# Reading an antibody interface on a PASTA domain

The starting design was an antibody Fv against a PASTA domain-containing protein from Micromonosporaceae.

Target: MTTTKAAAAPAKVVVPNGVGLDYQSAQDLWRAAGLHVAPATDATGAHRLPLVDANWVVVSQDLKAGTKVAADSFITATVKKYSDS

Starting Fv: VH: DVQLQESGPSLVKPSQTLSLTCSVTGDSVKKRYWSWIRKFPGNRLEYMGYVSFNGDTYYNPSLKSRISITRDTSKNQYYLDLNSVTTEDTATYYCANGRLDYWGQGTLVTVSA VL: DIVLTQSPATLSVTPGNSVSLSCRASQSIYKALHWYQQKSHESPRLLIKFASKLESGIPSRFSGSGSGTDFTLSINSVETEDFGMYFCQQPLLMPYTFGGGTKLEIK

The predicted pose of the binder on its target:
């Protein structure tokens, strides 16, 4: 009787906490953990594009920090400029 | 380029509060987060905590009952207070930015009777 | 806390030879590992970010490799200015933690 070799389970990664980091640092951290970074959402609703990522701060992320997700999952940050209210 | 410079006393008596100032130039303490790290005799480094752009703080659980990190955005400075020190708190204290790519020169604080 | 274990504690080398320094994490930190150099009476200097990314201004004789739990800093053809302490540091989870250091000294 032959046994079917089980497919390896997809690798899981722990989601880093990017909240409170500048957007450049958060992206670097998420990518280092094996996540893909989706385009950010502007917290003010103004649909601005971050030109200098270090001038934006992450106010929330759509994957909860500390949870395990499949490797290569996408994470989306909500960001604002440090100068926004 | 960001520059950080620690200042404060070099000698503190046991049971007192160790208080240090970090003066920041080239960036604003209203942005990012700003850290304190210390290096003990024997080269062990310990991350102490940070104050963030909005005033939120993180403290290493090993210190949380004794540590306070605050800032003064008008002076572009942030501060370390460490309460109830013992000789085991003797170390070189560094301020650094949140990414730890810019560090102050460090200041040796000795806790001795 | 994530424990970073560096080995060896001391590494003696003749200038011109190559060395490798080890850092092992107590759990997977993926590629989230930085390397620092600290010479006597100086503050730490960032060399390598995220296991393998050379910081601007750092000589190309420095390189980093590894992922997961096992990481290596390599110095090809050590120069006299390279002697000092080397620390690894993980930025993945708070509190940030450092390795105990490797002292690189002249043989």
């Amino acid at each position: 009787m032959t046994t079917t070799k089980a497919a390896a389970a997809p690798a899981k990664v722990v989601v880093p906490n990017g909240v409170g980091l500048d957007y450049q640092s958060a992206q670097d951290l998420w990518r280092a953990a094996g996540l893909h970074v989706a385009p950010a959402t502007d917290a003010t609703g103004a649909h601005r594009l971050p030109l200098v990522d270090a001038n934006w701060v992450v106010v929330s992320q759509d994957l909860k920090a500390g949870t395990k997700v499949a490797a290569d999952s996408f994470i989306t940050a909500t960001v604002k400029k440090y100068s926004d209210s | 380029d960001v520059q950080l410079q620690e200042s404060g006393p070099s000698l503190v008596k046991p049971s007192q509060t160790l208080s240090l100032t970090c003066s920041v130039t080239g960036d604003s303490v209203k942005k990012r987060y700003w850290s304190w790290i210390r290096k003990f005799p024997g080269n062990r480094l310990e991350y102490m905590g940070y104050v963030s752009f909005n005033g939120d703080t993180y403290y290493n659980p090993s210190l949380k009952s004794r540590i306070s990190i605050t800032r003064d955005t008008s002076k572009n400075q942030y501060y370390l207070d460490l309460n109830s020190v013992t000789t085991e708190d003797t170390a070189t204290y560094y301020c650094a930015n949140g990414r730890l790519d810019y560090w102050g020169q460090g200041t040796l604080v000795t806790v001795s009777a | 806390d994530i424990v970073l274990t560096q080995s060896p504690a001391t590494l003696s080398v003749t200038p011109g030879n190559s060395v490798s320094l080890s850092c092992r994490a107590s759990q997977s930190i993926y590629k989230a590992l930085h390397w620092y150099q600290q010479k006597s009476h100086e503050s730490p200097r960032l060399l390598i970010k995220f296991a393998s990314k050379l910081e601007s201004g750092i000589p190309s004789r420095f390189s980093g490799s590894g992922s997961g739990t096992d990481f290596t800093l390599s110095i090809n053809s050590v120069e006299t200015e390279d002697f000092g302490m080397y620390f690894c540091q993980q930025p993945l989870l708070m509190p940030y933690t450092f390795g105990g250091g490797t002292k690189l000294e002249i043989k």

Nothing here was measured: all structures and binding effects are computational predictions. HC and LC mark the binder's heavy and light chains, and numbering is sequential along each chain.

The light chain sat over a target helix and the neighboring strand. LC Phe50 lay against target Asp28, Leu29 and Ala32, LC Lys31 shared a backbone hydrogen bond with target Ala32, and LC Leu92 met target Pro16. LC Tyr30 covered target Val13 and Ala33 and hydrogen-bonded to the Val14 backbone.

HC Lys31, Arg32 and Phe53 gathered around target Tyr82, while HC Tyr33 touched target Leu21 and HC Arg99 touched target Ser25. Each variant was compared with the template, meaning the best design up to that point.

## HC Arg99Ala/LC Tyr30Lys

In this binder, HC Arg99Ala/LC Tyr30Lys sharply reduced predicted binding. No reliable pose emerged. Alanine may have been too short to reach target Ser25, and lysine put a charge where a ring had covered target Val13 and Ala33, but the effects could not be separated.

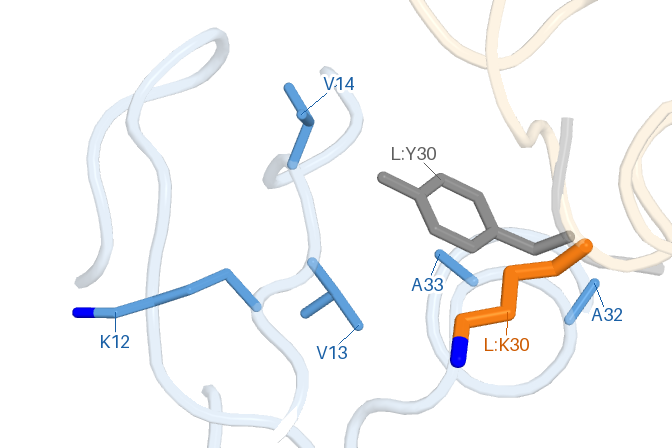
LC Tyr30Lys by target Val13, Val14 and Ala33, with the old side chain gray, the new one orange and target residues blue. Throughout, dashed lines are the polar contacts of just the one model drawn; a bond that most other predictions lack is treated as absent in the text.

## HC Lys30Arg/HC Lys31Arg/LC Phe50Pro

This combination was predicted to be a much worse binder and could not be placed with confidence. Both arginines preserved the charge near target Tyr82. Proline removed the ring lying against the target helix and constrained the loop, making it the likelier suspect, though an unproven one.

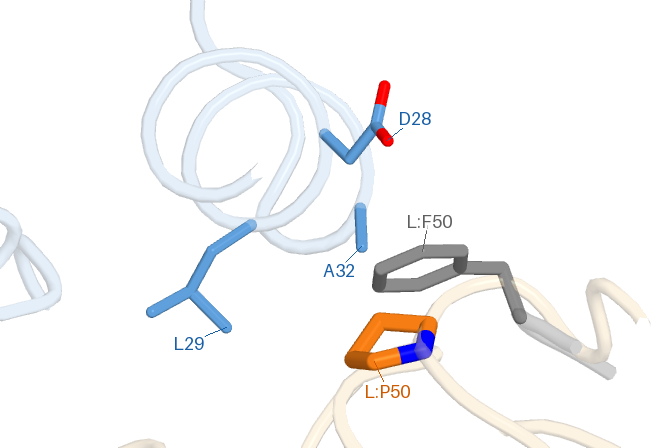
LC Phe50Pro with target Asp28, Leu29 and Ala32.

## HC Phe53Asn/LC Leu92Ile

Within the binder, these changes greatly decreased predicted affinity, leaving the pose uncertain. HC Phe53 had spanned target Gly20, Val57 and Tyr82, a surface that a small polar amide would probably cover poorly. The LC change only moved a branch point beside target Pro16.

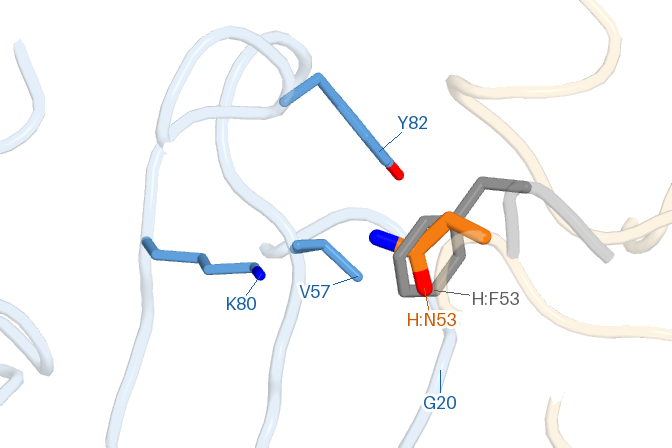
HC Phe53Asn among target Gly20, Val57, Lys80 and Tyr82.

## LC Leu92Ile

On its own, LC Leu92Ile left predicted binding about the same and was not kept. Isoleucine retained target Pro16 and added Val14 and Ala33, but HC Arg32 and LC Tyr30 lost hydrogen bonds to the target backbone, perhaps cancelling the gain. This pointed to HC Phe53Asn as the main problem in the previous pair.

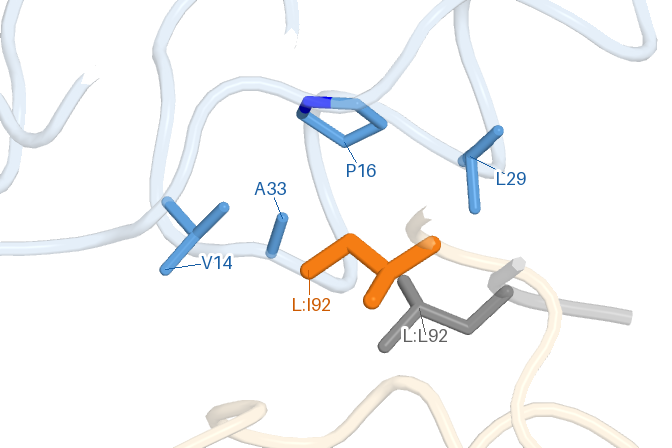
LC Leu92Ile beside target Val14, Pro16, Leu29 and Ala33.

## HC Phe53Leu/LC Tyr30Thr

The prediction for this pair was a much worse binder, with no dependable pose. Aromatic rings gave way to smaller side chains on both sides of the interface, by target Val57 and by target Val13. Lost coverage at either site could have been responsible.

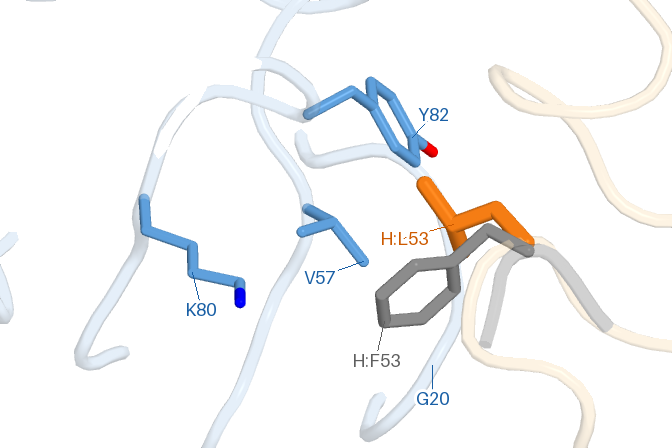
HC Phe53Leu overlaid on the template's pose, near target Gly20, Val57 and Tyr82.

## LC Lys31Ile

The LC Lys31Ile change decreased computed affinity steeply, and the binding mode became unclear. Lysine had rested on target Ala32 and bonded to it through the backbone. Isoleucine has the same backbone groups, so those contacts did not readily explain the loss.

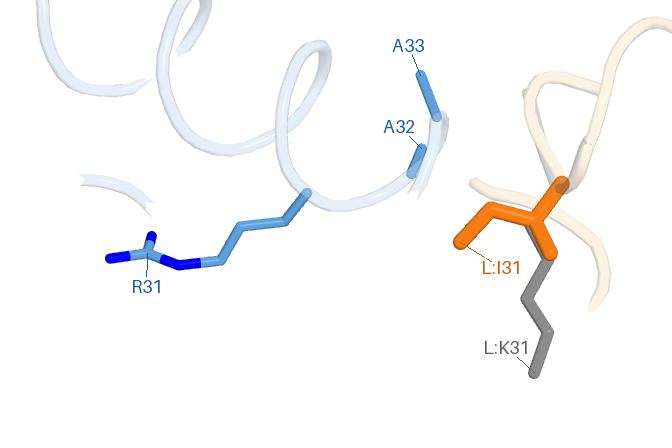
LC Lys31Ile overlaid on the template's pose, with target Arg31, Ala32 and Ala33.

## HC Arg99Ala/LC Tyr30Glu/LC Phe50Val

Together, these changes severely reduced modelled binding and gave no trustworthy pose. All three shortened side chains that had touched the target helix, at Ser25, Ala33 and the Asp28/Leu29/Ala32 patch respectively. Lost packing was a plausible cause, without any one change being singled out.

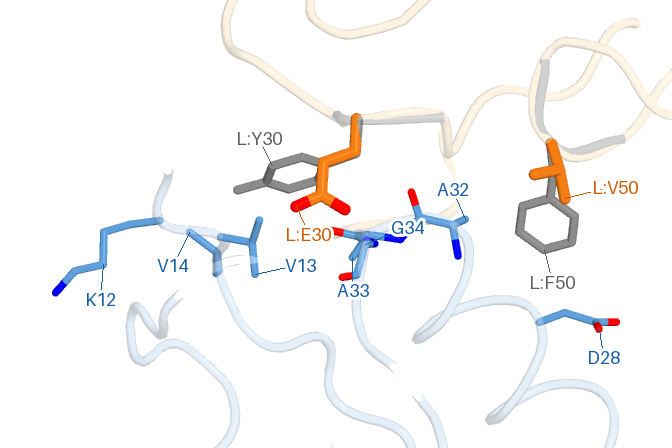
LC Tyr30Glu/Phe50Val overlaid on the template's pose, by target Val13, Asp28, Ala32 and Ala33.

## LC Tyr30Glu

LC Tyr30Glu alone was expected to make a far poorer binder, again without a clear pose. Target Val13 and Ala33 offered tyrosine a nonpolar surface. A carboxylate there would presumably shed water and get little in return.

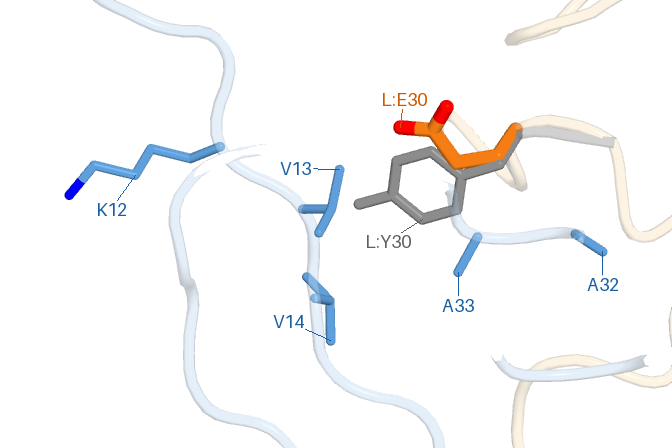
LC Tyr30Glu overlaid on the template's pose, near target Lys12, Val13, Val14 and Ala33.

## HC Gly98Phe/LC Tyr30Met

Within the binder, this pair greatly increased predicted affinity and became the template. HC Gly98 had made no persistent contact, whereas phenylalanine lay against target Gly20 and Leu21. A target glycine leaves its backbone exposed, which can suit a flat ring. LC Met30 still covered target Val13 and Ala33, without tyrosine's hydrogen bond.

The pose also shifted. HC Tyr33 moved from target Leu21 to Gly20, HC Phe53 traded target Gly20 for Lys80, and HC Arg32 settled against target Tyr82 while losing its bond to Ala54. The new ring looked like the main gain, although this variant did not isolate it.

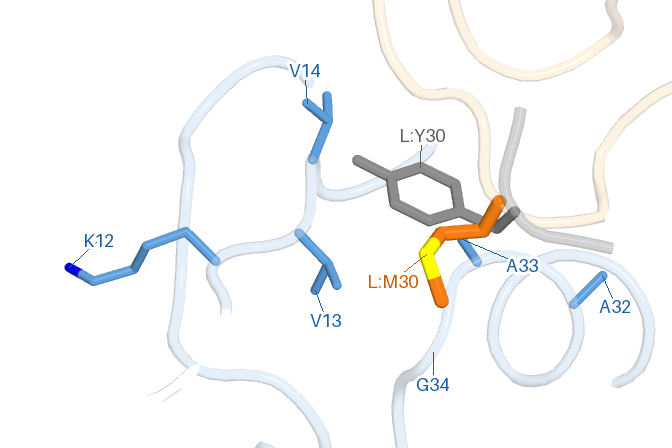
LC Tyr30Met with target Val13, Val14 and Ala33.

## LC Phe50Arg

In the new template, LC Phe50Arg strongly reduced predicted binding, and no convincing pose remained. Arginine might seem a natural partner for target Asp28, but the ring had also covered Leu29 and Ala32. That nonpolar contact apparently mattered more than a possible salt bridge.

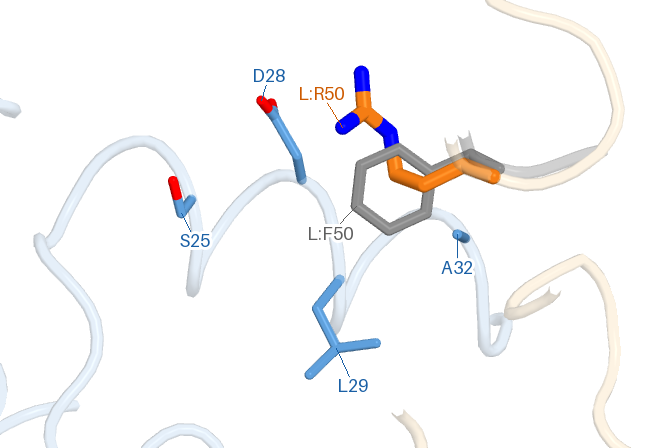
LC Phe50Arg overlaid on the template's pose, beside target Ser25, Asp28, Leu29 and Ala32.

## HC Lys31Arg/LC Ile29Leu/LC Lys31Ile

This set was predicted to be a worse binder and was dropped. HC Arg31 made fuller contact with target Tyr82, LC Leu29 newly grazed target Ala32 and Ala33, and LC Ile31 preserved the packing and backbone bond at target Ala32. These contacts did not account for the decline.

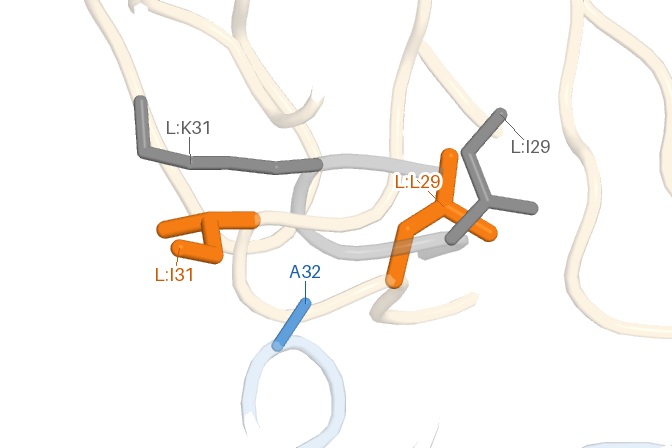
LC Ile29Leu/Lys31Ile near target Ala32.

## LC Leu93Tyr

The LC Leu93Tyr change caused a large fall in computed affinity and left the pose unresolved. In the template, leucine had nestled against target Val14, Ala65 and Gly66. The longer, rigid tyrosine probably did not fit that space.

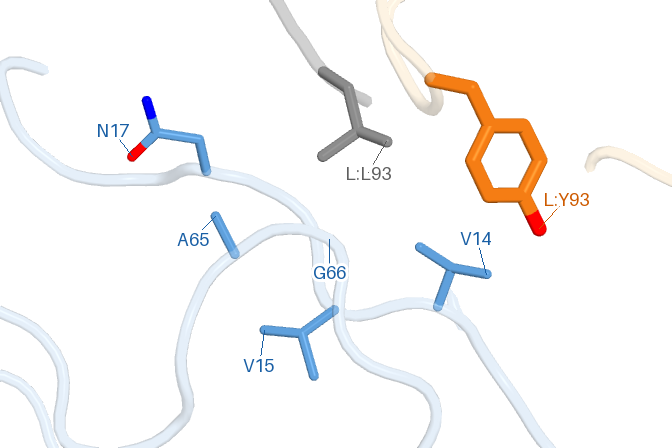
LC Leu93Tyr among target Val14, Asn17, Ala65 and Gly66.

## HC Arg32Lys

In this binder, HC Arg32Lys boosted predicted binding and was carried forward. Both side chains leaned on target Tyr82, so the contacts offered no clear explanation. Lysine may have fitted more easily because it carries the same charge on a smaller head group.

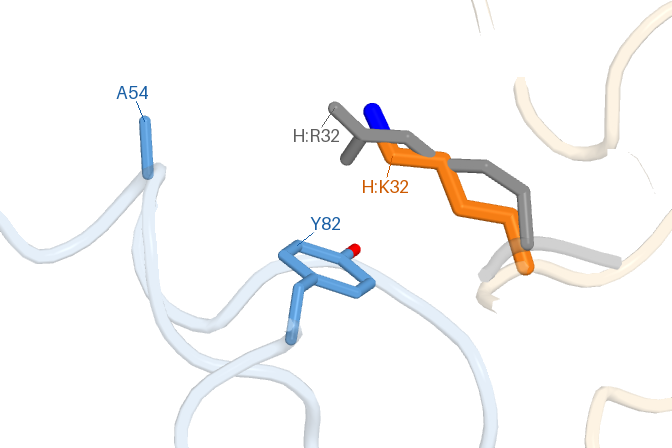
HC Arg32Lys with target Ala54 and Tyr82.

## LC Met30Tyr

The reversion LC Met30Tyr was probably a neutral change by prediction, so methionine stayed. Tyrosine kept target Val13 and Ala33 covered and regained the Val14 backbone bond, but LC Lys31 lost target Ala32 and LC Pro91 lost target Leu29. With the two residues roughly interchangeable here, the earlier large gain most likely came from HC Gly98Phe.

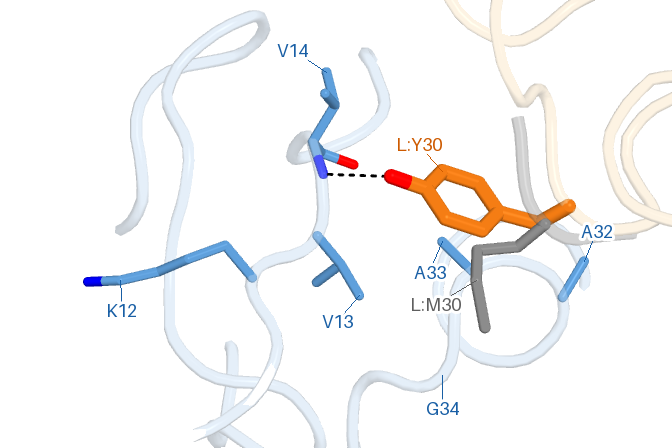
LC Met30Tyr beside target Val13, Val14, Ala32 and Ala33.

## HC Phe53Leu/HC Arg99Lys/LC Gln27Thr

These changes increased modelled affinity, and all three entered the template. HC Lys99 kept the salt bridge that arginine had by then formed with target Asp22 and added a hydrogen bond to Ser25. HC Leu53 held target Val57 and Lys80 but released Val59, while LC Thr27 gave up a glancing contact with target Val14. The added hydrogen bond may have helped, but the credit belonged to the set.

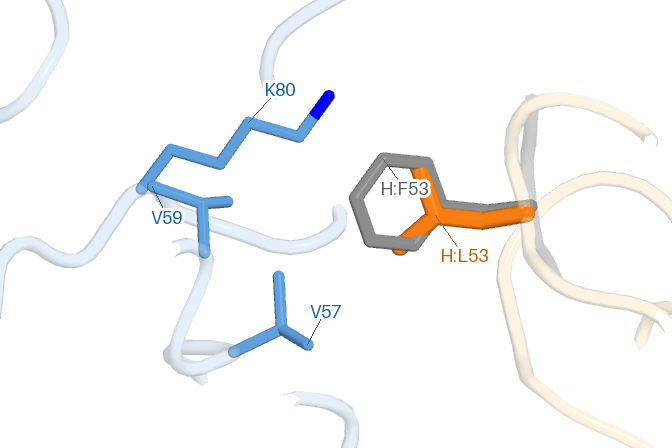
HC Phe53Leu with target Val57, Val59 and Lys80.

## HC Tyr33Phe/HC Phe98Ile/LC Leu93Tyr

This trio heavily reduced predicted binding, with no reliable placement. It removed a hydroxyl near target Gly20 and the ring over Gly20 and Leu21. LC Leu93Tyr had already been damaging alone, so little could be concluded about either HC change.

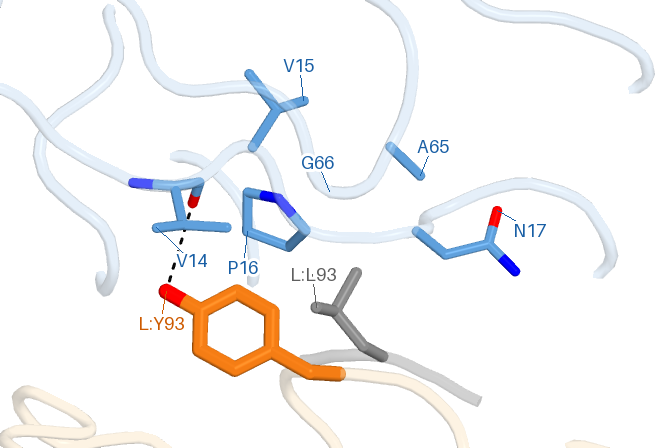
LC Leu93Tyr near target Val14, Pro16, Ala65 and Gly66.

## HC Lys32Arg/LC Pro91Leu/LC Leu92Val

The result here was a much worse predicted binder, although the contacts persisted. HC Arg32 still met target Tyr82, LC Leu91 met target Leu29, and LC Val92 kept target Val14, Pro16 and a backbone bond with Asn17. Undoing the favorable lysine probably contributed, and replacing proline may have loosened the LC loop.

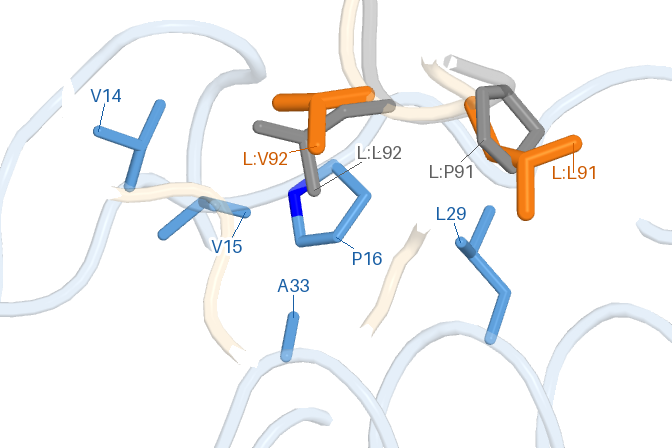
LC Pro91Leu/Leu92Val with target Val14, Pro16, Leu29 and Ala33.

## HC Lys32Gly/HC Phe98Arg

Within the binder, this pair greatly decreased expected affinity. HC Gly32 lost hold of target Tyr82. HC Arg98 still touched target Leu21 and formed hydrogen bonds to the Asn17 and Val19 backbone, but no longer covered Gly20. The new bonds apparently could not repay the packing lost across both sites.

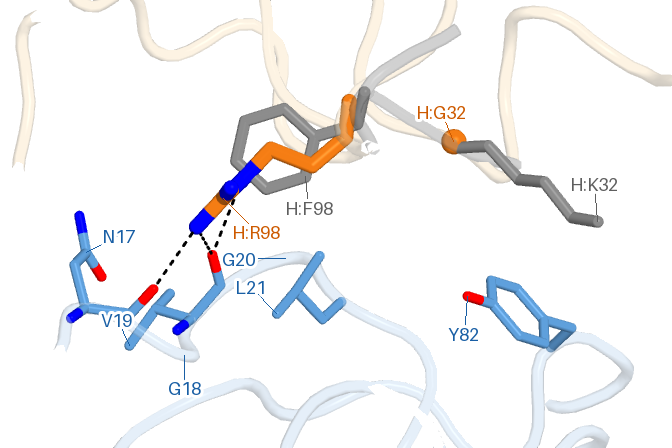
HC Lys32Gly/Phe98Arg with target Asn17, Val19, Gly20, Leu21 and Tyr82.

## The resulting design

The best design carried HC Arg32Lys/Phe53Leu/Gly98Phe/Arg99Lys and LC Gln27Thr/Tyr30Met. It was predicted to bind far better than the start, with a confidently modelled interface.

Final Fv: VH: DVQLQESGPSLVKPSQTLSLTCSVTGDSVKKKYWSWIRKFPGNRLEYMGYVSLNGDTYYNPSLKSRISITRDTSKNQYYLDLNSVTTEDTATYYCANFKLDYWGQGTLVTVSA VL: DIVLTQSPATLSVTPGNSVSLSCRASTSIMKALHWYQQKSHESPRLLIKFASKLESGIPSRFSGSGSGTDFTLSINSVETEDFGMYFCQQPLLMPYTFGGGTKLEIK

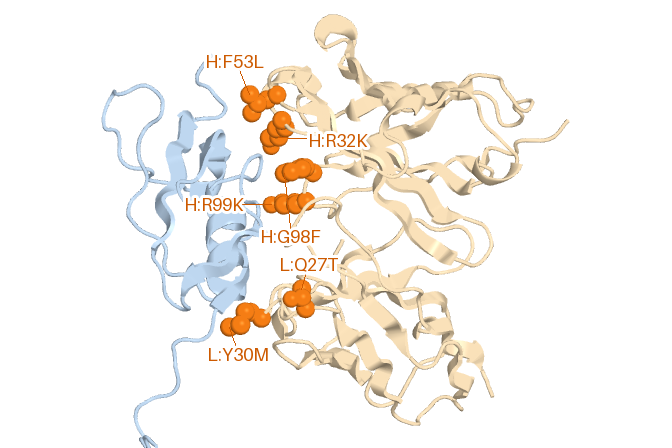
The final complex, with the target pale blue, the binder pale orange and side chains that differ from the start as orange spheres.

## What this target wants

On the heavy chain, the predictions favored phenylalanine at HC 98 over target Gly20 and Leu21, with HC Tyr33 alongside, and lysine over arginine at HC 32 against target Tyr82. HC 53 appeared to need a hydrophobic side chain by target Val57. The best design also placed a positive charge at HC 99, where lysine reached both target Asp22 and Ser25.

On the light chain, they favored mostly nonpolar coverage: methionine or tyrosine at LC 30 for target Val13 and Ala33, phenylalanine at LC 50 on the helix, and leucine at LC 93 by target Val14, Ala65 and Gly66. LC Pro91 and Leu92 completed that surface, with isoleucine tolerated at LC 92 in the starting design. Backbone hydrogen bonds joined LC Lys31 to target Ala32 and LC Leu92 to target Asn17.

The predictions argued most directly against glutamate at LC 30, isoleucine at LC 31, arginine at LC 50 and tyrosine at LC 93. Asparagine at HC 53, glycine at HC 32 and arginine at HC 98 were suspect too, though seen only in combinations. Overall, they favored covering the target's nonpolar patches with well-fitting side chains and adding polar bonds where that coverage survived.